# Shaping an antibody against a Chloroflexota transposase

A lone tryptophan, set in a helix near the N terminus, stands out in this acidic target, a Chloroflexota transposase or possibly one domain of it.

Target: MQTVADYWVEQGIEQGIEQGIEQGIEQGIAQGLQETVLDILSVRFDDVPLEIEEAVVAVDDVDRLRYLRRQAVLAVELDEFASLLMKE

Starting antibody Fv: VH: EVQLVESGGGVVQPGGSLRLSCVASGFTFSNYSMNWVRQAPGKGLEWVAFVKYNLGIKYYAESVRGRFTISRDDSKNTVFLQMDSLRPEDTAIYYCAKDSRPPGIVRFTNLFDHWGQGTLVTVSS VL: QSALTQPASVSGSPGQSITISCTGTSSFDIDRRGVSWYRQHPGEAPKAIIFDTNKRPSGISNRFSGSKFGNTASLTISGLQAEDEADYYCAAPVSRHTLLFGGGTKVTVL

Computed backbone of the complex, before any changes:
Amino acid sequence: MQTVADYWVEQGIEQGIEQGIEQGIEQGIAQGLQETVLDILSVRFDDVPLEIEEAVVAVDDVDRLRYLRRQAVLAVELDEFASLLMKE
Amino acid sequence: EVQLVESGGGVVQPGGSLRLSCVASGFTFSNYSMNWVRQAPGKGLEWVAFVKYNLGIKYYAESVRGRFTISRDDSKNTVFLQMDSLRPEDTAIYYCAKDSRPPGIVRFTNLFDHWGQGTLVTVSS
Amino acid sequence: QSALTQPASVSGSPGQSITISCTGTSSFDIDRRGVSWYRQHPGEAPKAIIFDTNKRPSGISNRFSGSKFGNTASLTISGLQAEDEADYYCAAPVSRHTLLFGGGTKVTVL
């Protein structure tokens, strides 16, 4: 019997195989950075609106995500981060 | 086999306190976020509280914010709900529910894939 | 009171198909949200039957299907059976961490 957890694991494995090892590693880094950015925002600002969460998850460029990770730490308020998120 | 077993329910007077526990087995507990969901008699489901795996990030329904505290002890595979300043409207069956998403999954498809049997909390004088 | 509106009850005869709706509001629009569905038999805990709008967990009959059009999600039960008599709840994420449940629909098999 497959569970919902098995579904999520299987999707990750199949995606890695179909896209090659290099692309799979880059996608994994991007997903980890997306979660890190969102976690930092949650710790600092409590509730993060769904719109901001969706916008962060839509960013798949690793360099952009590293920039946003730094800005999630540095922004004074959530609106400042949101403005930086929407610039590019 | 994933199992979630709640305990700690009972009868308490308004203003009183209770601490619920949910012991988990059958999965790597420390990798998954956990939730409490309640159901008042004859009513629907209401999400109550969330504790994330990693970093201890917590969220609460507005109806319980400031009165309830969720926590987890990964060494005991247990999630807790400390309920203070209880009110009659807190009377419900309280379910422990597992988030389906493993670490690193950031999709917005929150699914509670496993639920405990529930523990009854009655707040009355 | 919930931002997700379900009919209070739906009924059908054995073998028929029924559909349960789940509609958001203008301030809680579900068009962009993955809807999940939970079945609860009397005296039992809820059980997930649909996630991400139209996907079935392992062990869930293909008689259950989900769909969404605009601000309304639907759960369809085909080949209705006596065991389908239960309460059904839709849910949609408020955030990536929290869910909002609909008010529930009692399904009666005639």
């Amino acid at each position: 019997m497959q569970t919902v957890a098995d579904y999520w694991v299987e999707q990750g494995i199949e995606q890695g195989i179909e896209q090659g090892i290099e692309q799979g590693i880059e996608q994994g880094i991007a997903q980890g950075l997306q979660e890190t950015v969102l976690d930092i925002l949650s710790v600092r600002f409590d509730d993060v609106p769904l719109e901001i969460e969706e916008a962060v998850v839509a960013v798949d460029d690793v360099d952009r995500l590293r920039y946003l990770r730094r800005q999630a730490v540095l922004a004074v308020e959530l609106d400042e981060f949101a403005s930086l998120l929407m610039k590019e | 086999e994933v199992q979630l077993v709640e305990s700690g329910g009972g009868v308490v007077q308004p203003g009183g306190s209770l601490r619920l526990s949910c012991v988990a087995s059958g999965f790597t507990f420390s990798n998954y976020s956990m939730n409490w969901v309640r159901q008042a008699p004859g009513k629907g489901l209401e999400w109550v509280a969330f504790v994330k795996y990693n970093l201890g990030i917590k969220y609460y329904a507005e109806s319980v914010r400031g009165r309830f505290t969720i926590s987890r002890d990964d060494s005991k595979n247990t999630v807790f709900l400390q309920m203070d300043s209880l009110r009659p409207e807190d009377t419900a069956i309280y379910y422990c529910a597992k988030d389906s998403r493993p670490p690193g999954i950031v999709r917005f498809t929150n699914l509670f894939d496993h639920w405990g049997q529930g523990t009854l909390v009655t707040v009355s004088s | 009171q919930s931002a997700l509106t379900q009919p209070a009850s739906v009924s059908g005869s054995p073998g028929q198909s029924i559909t349960i709706s789940c509609t958001g509001t203008s301030s809680f629009d579900i068009d962009r949200r993955g809807v999940s569905w939970y079945r609860q038999h009397p005296g039992e805990a809820p059980k997930a039957i649909i996630f991400d709008t139209n996907k079935r967990p392992s062990g869930i009959s293909n008689r259950f299907s989900g769909s969404k059009f605009g601000n309304t999600a639907s759960l369809t039960i085909s080949g209705l059976q006596a065991e389908d008599e239960a309460d059904y709840y839709c849910a949609a994420p408020v955030s990536r961490h929290t869910l909002l449940f609909g008010g529930g629909t009692k399904v009666t098999v005639l």

Structures and effects on binding were all computed, and none was measured. H: and L: mark the binder's heavy and light chains, each numbered sequentially; target residues have no prefix. Each trial was compared with the parent sequence, the best design up to that point.

## Trial 1

L:Arg32 to Ser altered CDR-L1 in a starting design that had no reliable pose, and hence no assignable contacts. Against the parent sequence, predicted binding was a tie. The pose stayed uncertain, and the swap was dropped.

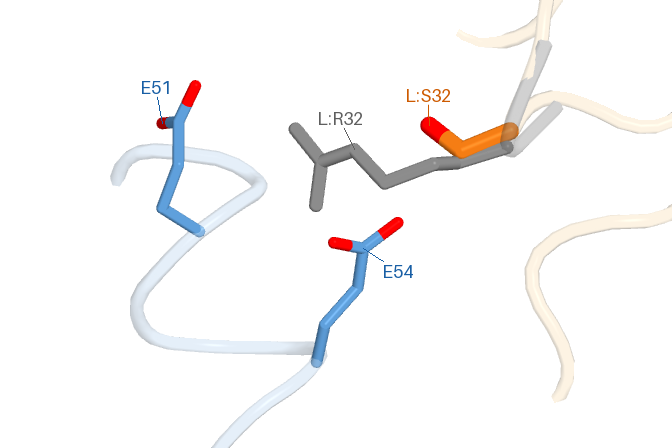
L:Arg32 to Ser near Glu51 and Glu54, with the old side chain gray, the new one orange and target residues blue. In every panel, a dashed line is a polar contact in that particular model; some don't hold up in repeat predictions, and the text doesn't count them.

## Trial 2

L:Arg33 to Phe (CDR-L1) and L:Arg96 to Met (CDR-L3) replaced two arginines whose contacts were likewise unknown. The predicted effect was favorable, and both were kept. A pose emerged in which L:Phe33 lay against Leu50 and the L:Met96 backbone hydrogen-bonded to Glu53. An aromatic ring plausibly suits leucine better than a charge does, but neither swap was tested alone.

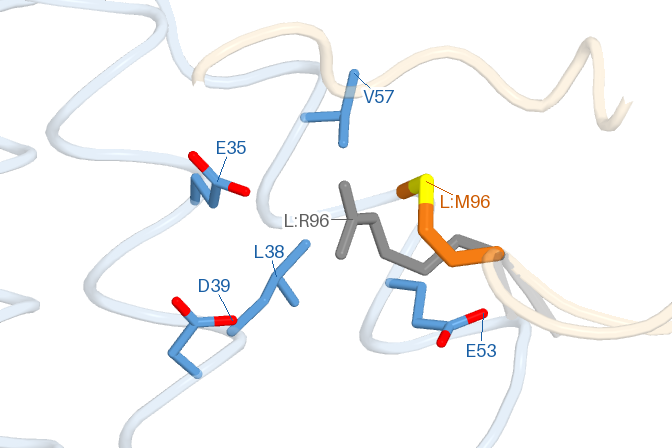
L:Arg96 to Met, with Glu35, Asp39, Glu53 and Val57.

## Trial 3

H:Leu55 to Arg changed a CDR-H2 residue resting against Asp39. The variant was predicted to engage the target far less strongly than the parent sequence did. No dependable pose remained. Despite the neighboring acid, this position may need compact packing more than charge.

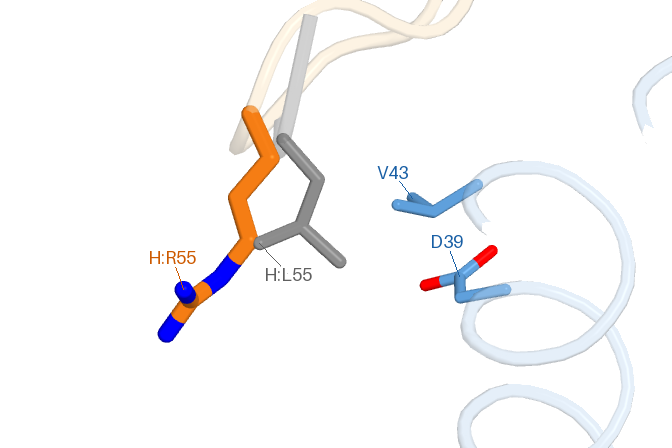
H:Leu55 to Arg, overlaid on the parent pose by Asp39 and Val43.

## Trial 4

H:Gly104 to Pro (CDR-H3) was combined with L:Arg32 to Ser. The glycine backbone had hydrogen-bonded to Glu35, and the arginine had formed a salt bridge with Glu54. The pair gave a far worse predicted binder, without a settled pose. Proline cannot donate a backbone hydrogen bond and serine cannot form a salt bridge, so either could have contributed.

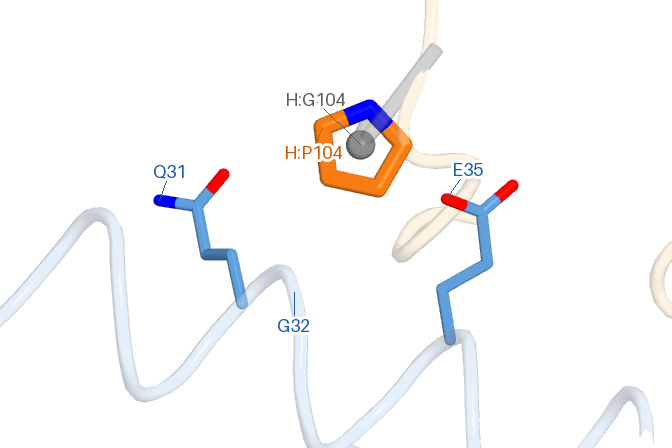
H:Gly104 to Pro, overlaid on the parent pose by Gln31, Gly32 and Glu35.

## Trial 5

H:Gly104 to Thr changed the same partner of Glu35, this time alone. In predicted binding, the parent sequence held a large advantage. The variant could not be placed reliably. Threonine retains a backbone NH, so glycine's small size or flexibility probably mattered, which would also disfavor proline.

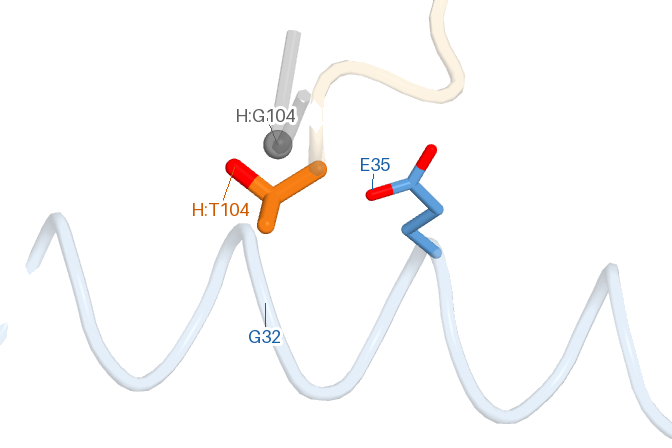
H:Gly104 to Thr, overlaid on the parent pose by Gly32 and Glu35.

## Trial 6

H:Asn54 to Lys replaced a CDR-H2 amide hydrogen-bonded to Asp39. The modelled effect was unfavorable, and the pose became uncertain. Lysine offered a complementary charge but may have been too long to reproduce that bond.

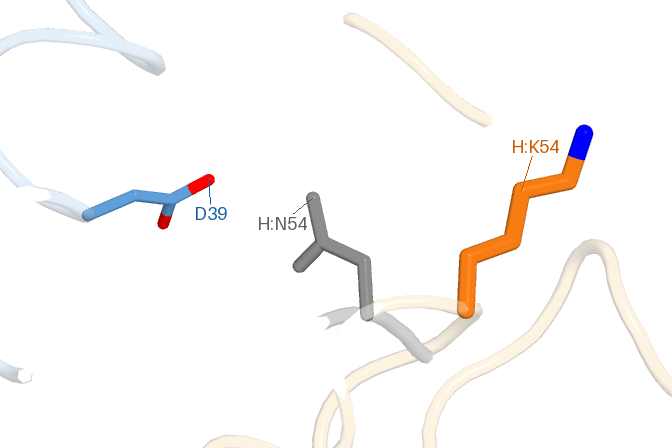
H:Asn54 to Lys, beside Asp39.

## Trial 7

L:Arg32 to Trp came with L:Ser95 to Tyr (CDR-L3). The arginine had paired with Glu54, while the serine only grazed Leu50 and Glu53. The variant was expected to bind far less strongly than the parent sequence, and it lacked a convincing pose. The missing charge, the added bulk or both may have been responsible.

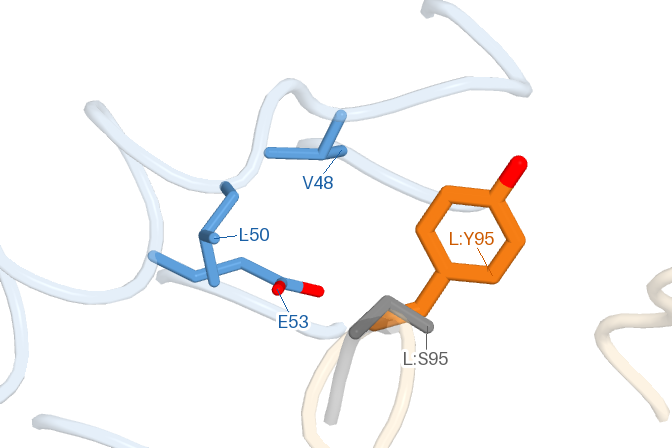
L:Ser95 to Tyr, overlaid on the parent pose by Val48, Leu50 and Glu53.

## Trial 8

H:Ile57 to Thr altered a CDR-H2 side chain nestled against Asp39, Ser42 and Val43. This made a much worse binder in the prediction, with no trustworthy pose. Smaller and more polar, threonine probably covered that stretch of helix poorly.

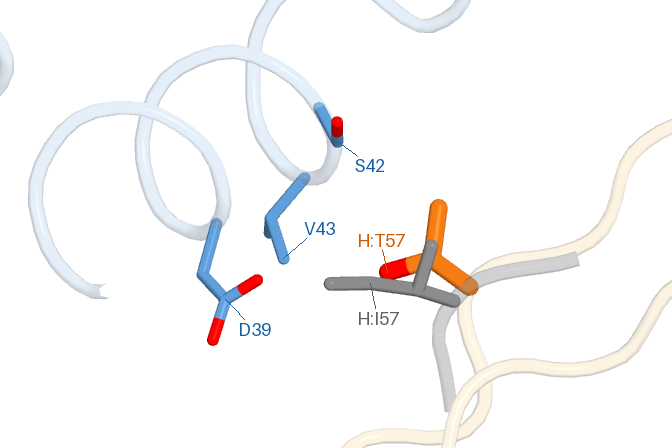
H:Ile57 to Thr, overlaid on the parent pose by Asp39, Ser42 and Val43.

## Trial 9

H:Tyr59 to Leu replaced a CDR-H2 residue hydrogen-bonded to Ser42 and the Asp46 backbone. The computed comparison strongly favored the parent sequence. The variant's placement was unresolved, perhaps because leucine has neither tyrosine's reach nor its hydroxyl.

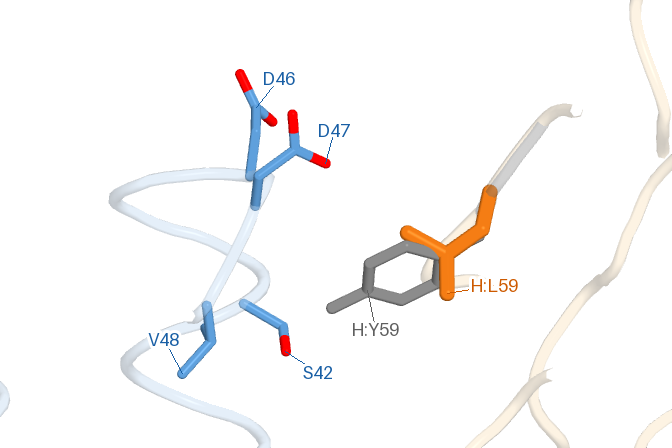
H:Tyr59 to Leu, overlaid on the parent pose by Ser42, Asp46 and Asp47.

## Trial 10

L:Ser95 to Lys revisited the serine that brushed Leu50 and Glu53. The predicted effect was favorable, and the swap was carried forward. Lysine formed a salt bridge with Asp47, hydrogen-bonded to the Val48 backbone and lay along Leu50. Elsewhere, H:Leu55 gained contact with Val43, while H:Tyr59 lost its bond to Asp46. A long, flexible cation apparently suited an acidic loop beyond serine's reach.

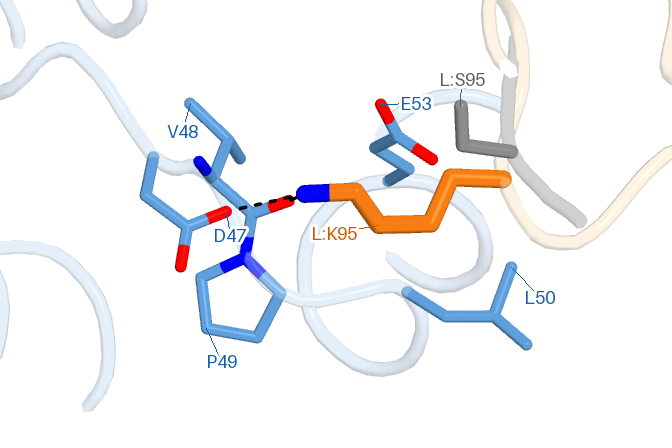
L:Ser95 to Lys near Asp47, Val48 and Leu50, with the parent overlaid on the new pose.

## Trial 11

H:Leu55 to Ile was paired with H:Val106 to Leu (CDR-H3). The original leucine touched Asp39 and Val43; the valine touched Gln34, Glu35 and Val57. The variant engaged the target far less strongly than the parent sequence in the model. H:Leu106 kept the same partners, but H:Ile55 lost Val43. H:Tyr53 also stopped packing against Glu35, and H:Asn54 lost its bond to Asp39. Altered branching may have displaced CDR-H2, though the two swaps cannot be separated.

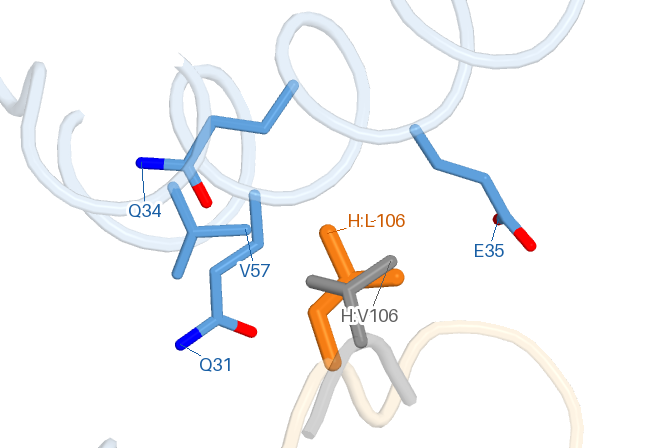
H:Val106 to Leu, with Gln34, Glu35 and Val57.

## Trial 12

H:Asp113 to Glu lengthened a CDR-H3 residue that leaned on Val4. The result was a better predicted binder, which became the parent sequence. Glutamate hydrogen-bonded to the Val4 backbone. Its extra methylene probably let the carboxylate reach an exposed NH at the start of the helix.

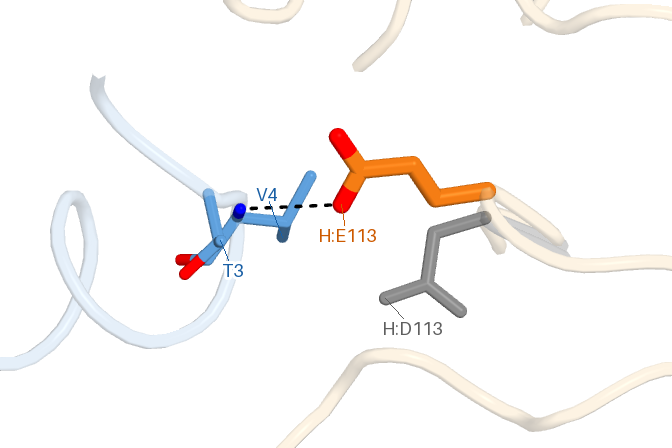
H:Asp113 to Glu, beside Thr3 and Val4.

## Trial 13

H:Thr109 to Arg changed a CDR-H3 residue lying against Trp8. Predicted binding gave the parent sequence a wide advantage. Arginine left Trp8 for a salt bridge with Glu53, and H:Tyr59 gained contacts with Ser42 and Asp46. However, H:Tyr53 lost its packing on Glu35, H:Gly104 its bond to Glu35, and H:Val106 its contact with Gln34. The new ion pair seems to have cost the loop its fit.

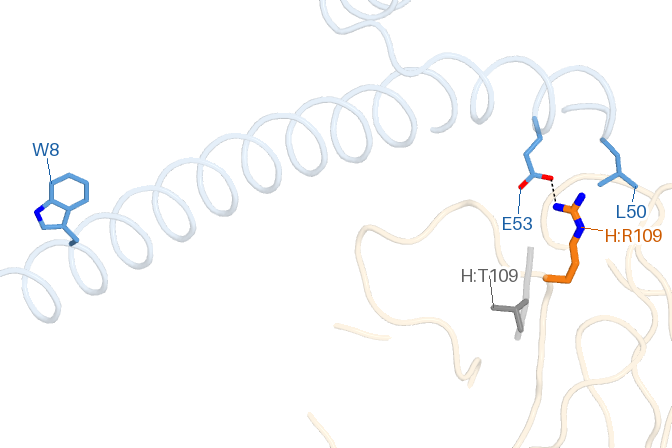
H:Thr109 to Arg, with Trp8, Leu50 and Glu53.

## Trial 14

H:Phe108 to Tyr added a hydroxyl to the CDR-H3 ring seated among Leu50, Glu53, Glu54 and Val57. The computed effect was unfavorable. Tyrosine hydrogen-bonded to Glu53 and the Glu54 backbone, but both it and H:Val106 lost Val57. The polar bonds apparently did not repay the lost hydrophobic packing.

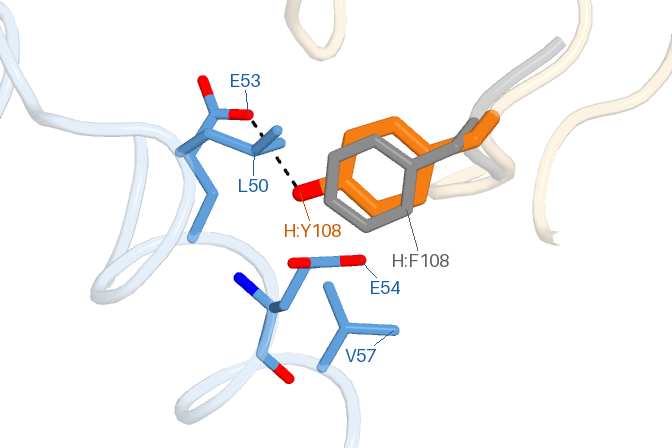
H:Phe108 to Tyr, among Leu50, Glu53, Glu54 and Val57.

## Trial 15

H:Tyr32 to Leu replaced a CDR-H1 ring that just skimmed Ala5. The variant was predicted to bind less strongly than the parent sequence. Leucine made no steady target contact, and L:Arg32 stopped packing against Glu54. These small changes do not readily explain the decline.

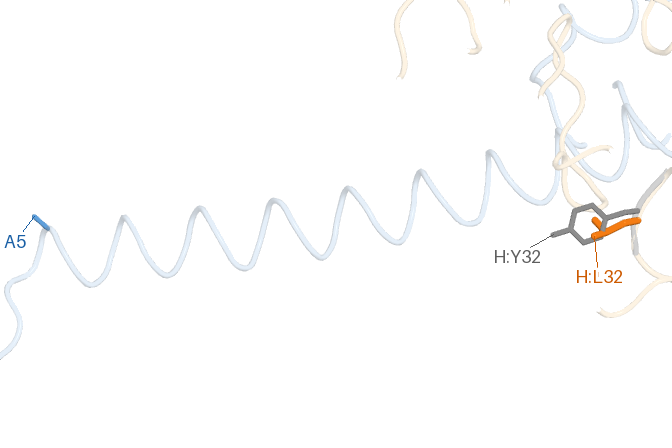
H:Tyr32 to Leu, near Ala5.

## What the target wants

The best design came from trial 12 and carried L:Arg33 to Phe, L:Arg96 to Met, L:Ser95 to Lys and H:Asp113 to Glu. Its predicted binding was far better than the starting design's, with moderate confidence in the interface.

Final sequence: VH: EVQLVESGGGVVQPGGSLRLSCVASGFTFSNYSMNWVRQAPGKGLEWVAFVKYNLGIKYYAESVRGRFTISRDDSKNTVFLQMDSLRPEDTAIYYCAKDSRPPGIVRFTNLFEHWGQGTLVTVSS VL: QSALTQPASVSGSPGQSITISCTGTSSFDIDRFGVSWYRQHPGEAPKAIIFDTNKRPSGISNRFSGSKFGNTASLTISGLQAEDEADYYCAAPVKMHTLLFGGGTKVTVL

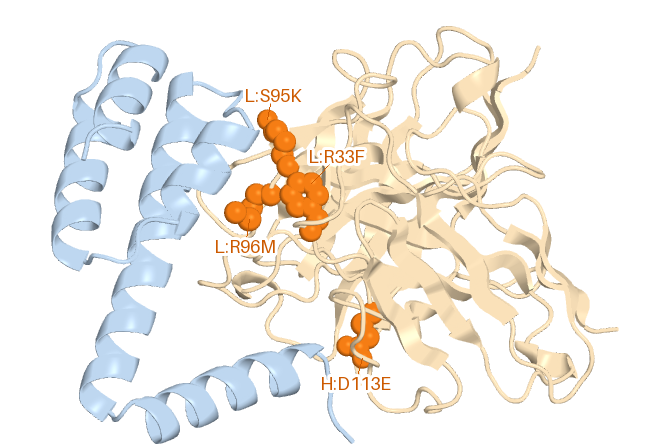
The final complex, with the target pale blue, the binder pale orange and side chains changed from the start as orange spheres.

Along the helix from Glu35 to Val43, the predictions favored precise fit: flexible H:Gly104, hydrogen bonds from H:Asn54 and H:Tyr59, and nonpolar packing from H:Leu55 and H:Ile57. Around Leu50 and Val57, they favored the hydrophobic side chains of L:Phe33, H:Val106 and H:Phe108. Trp8 was cradled by H:Pro102, H:Arg107 and the small H:Thr109, while the Val4 backbone suited the longer acid H:Glu113.

Positive charge belonged at particular spots in the model: L:Lys95 at Asp47, L:Arg32 at Glu54, and the untested H:Lys52 between Glu35 and Asp39. The predictions argued against long cations at H:54, H:55 or H:109, against replacing H:Gly104 or H:Tyr32, and against trading snug packing for extra polar bonds.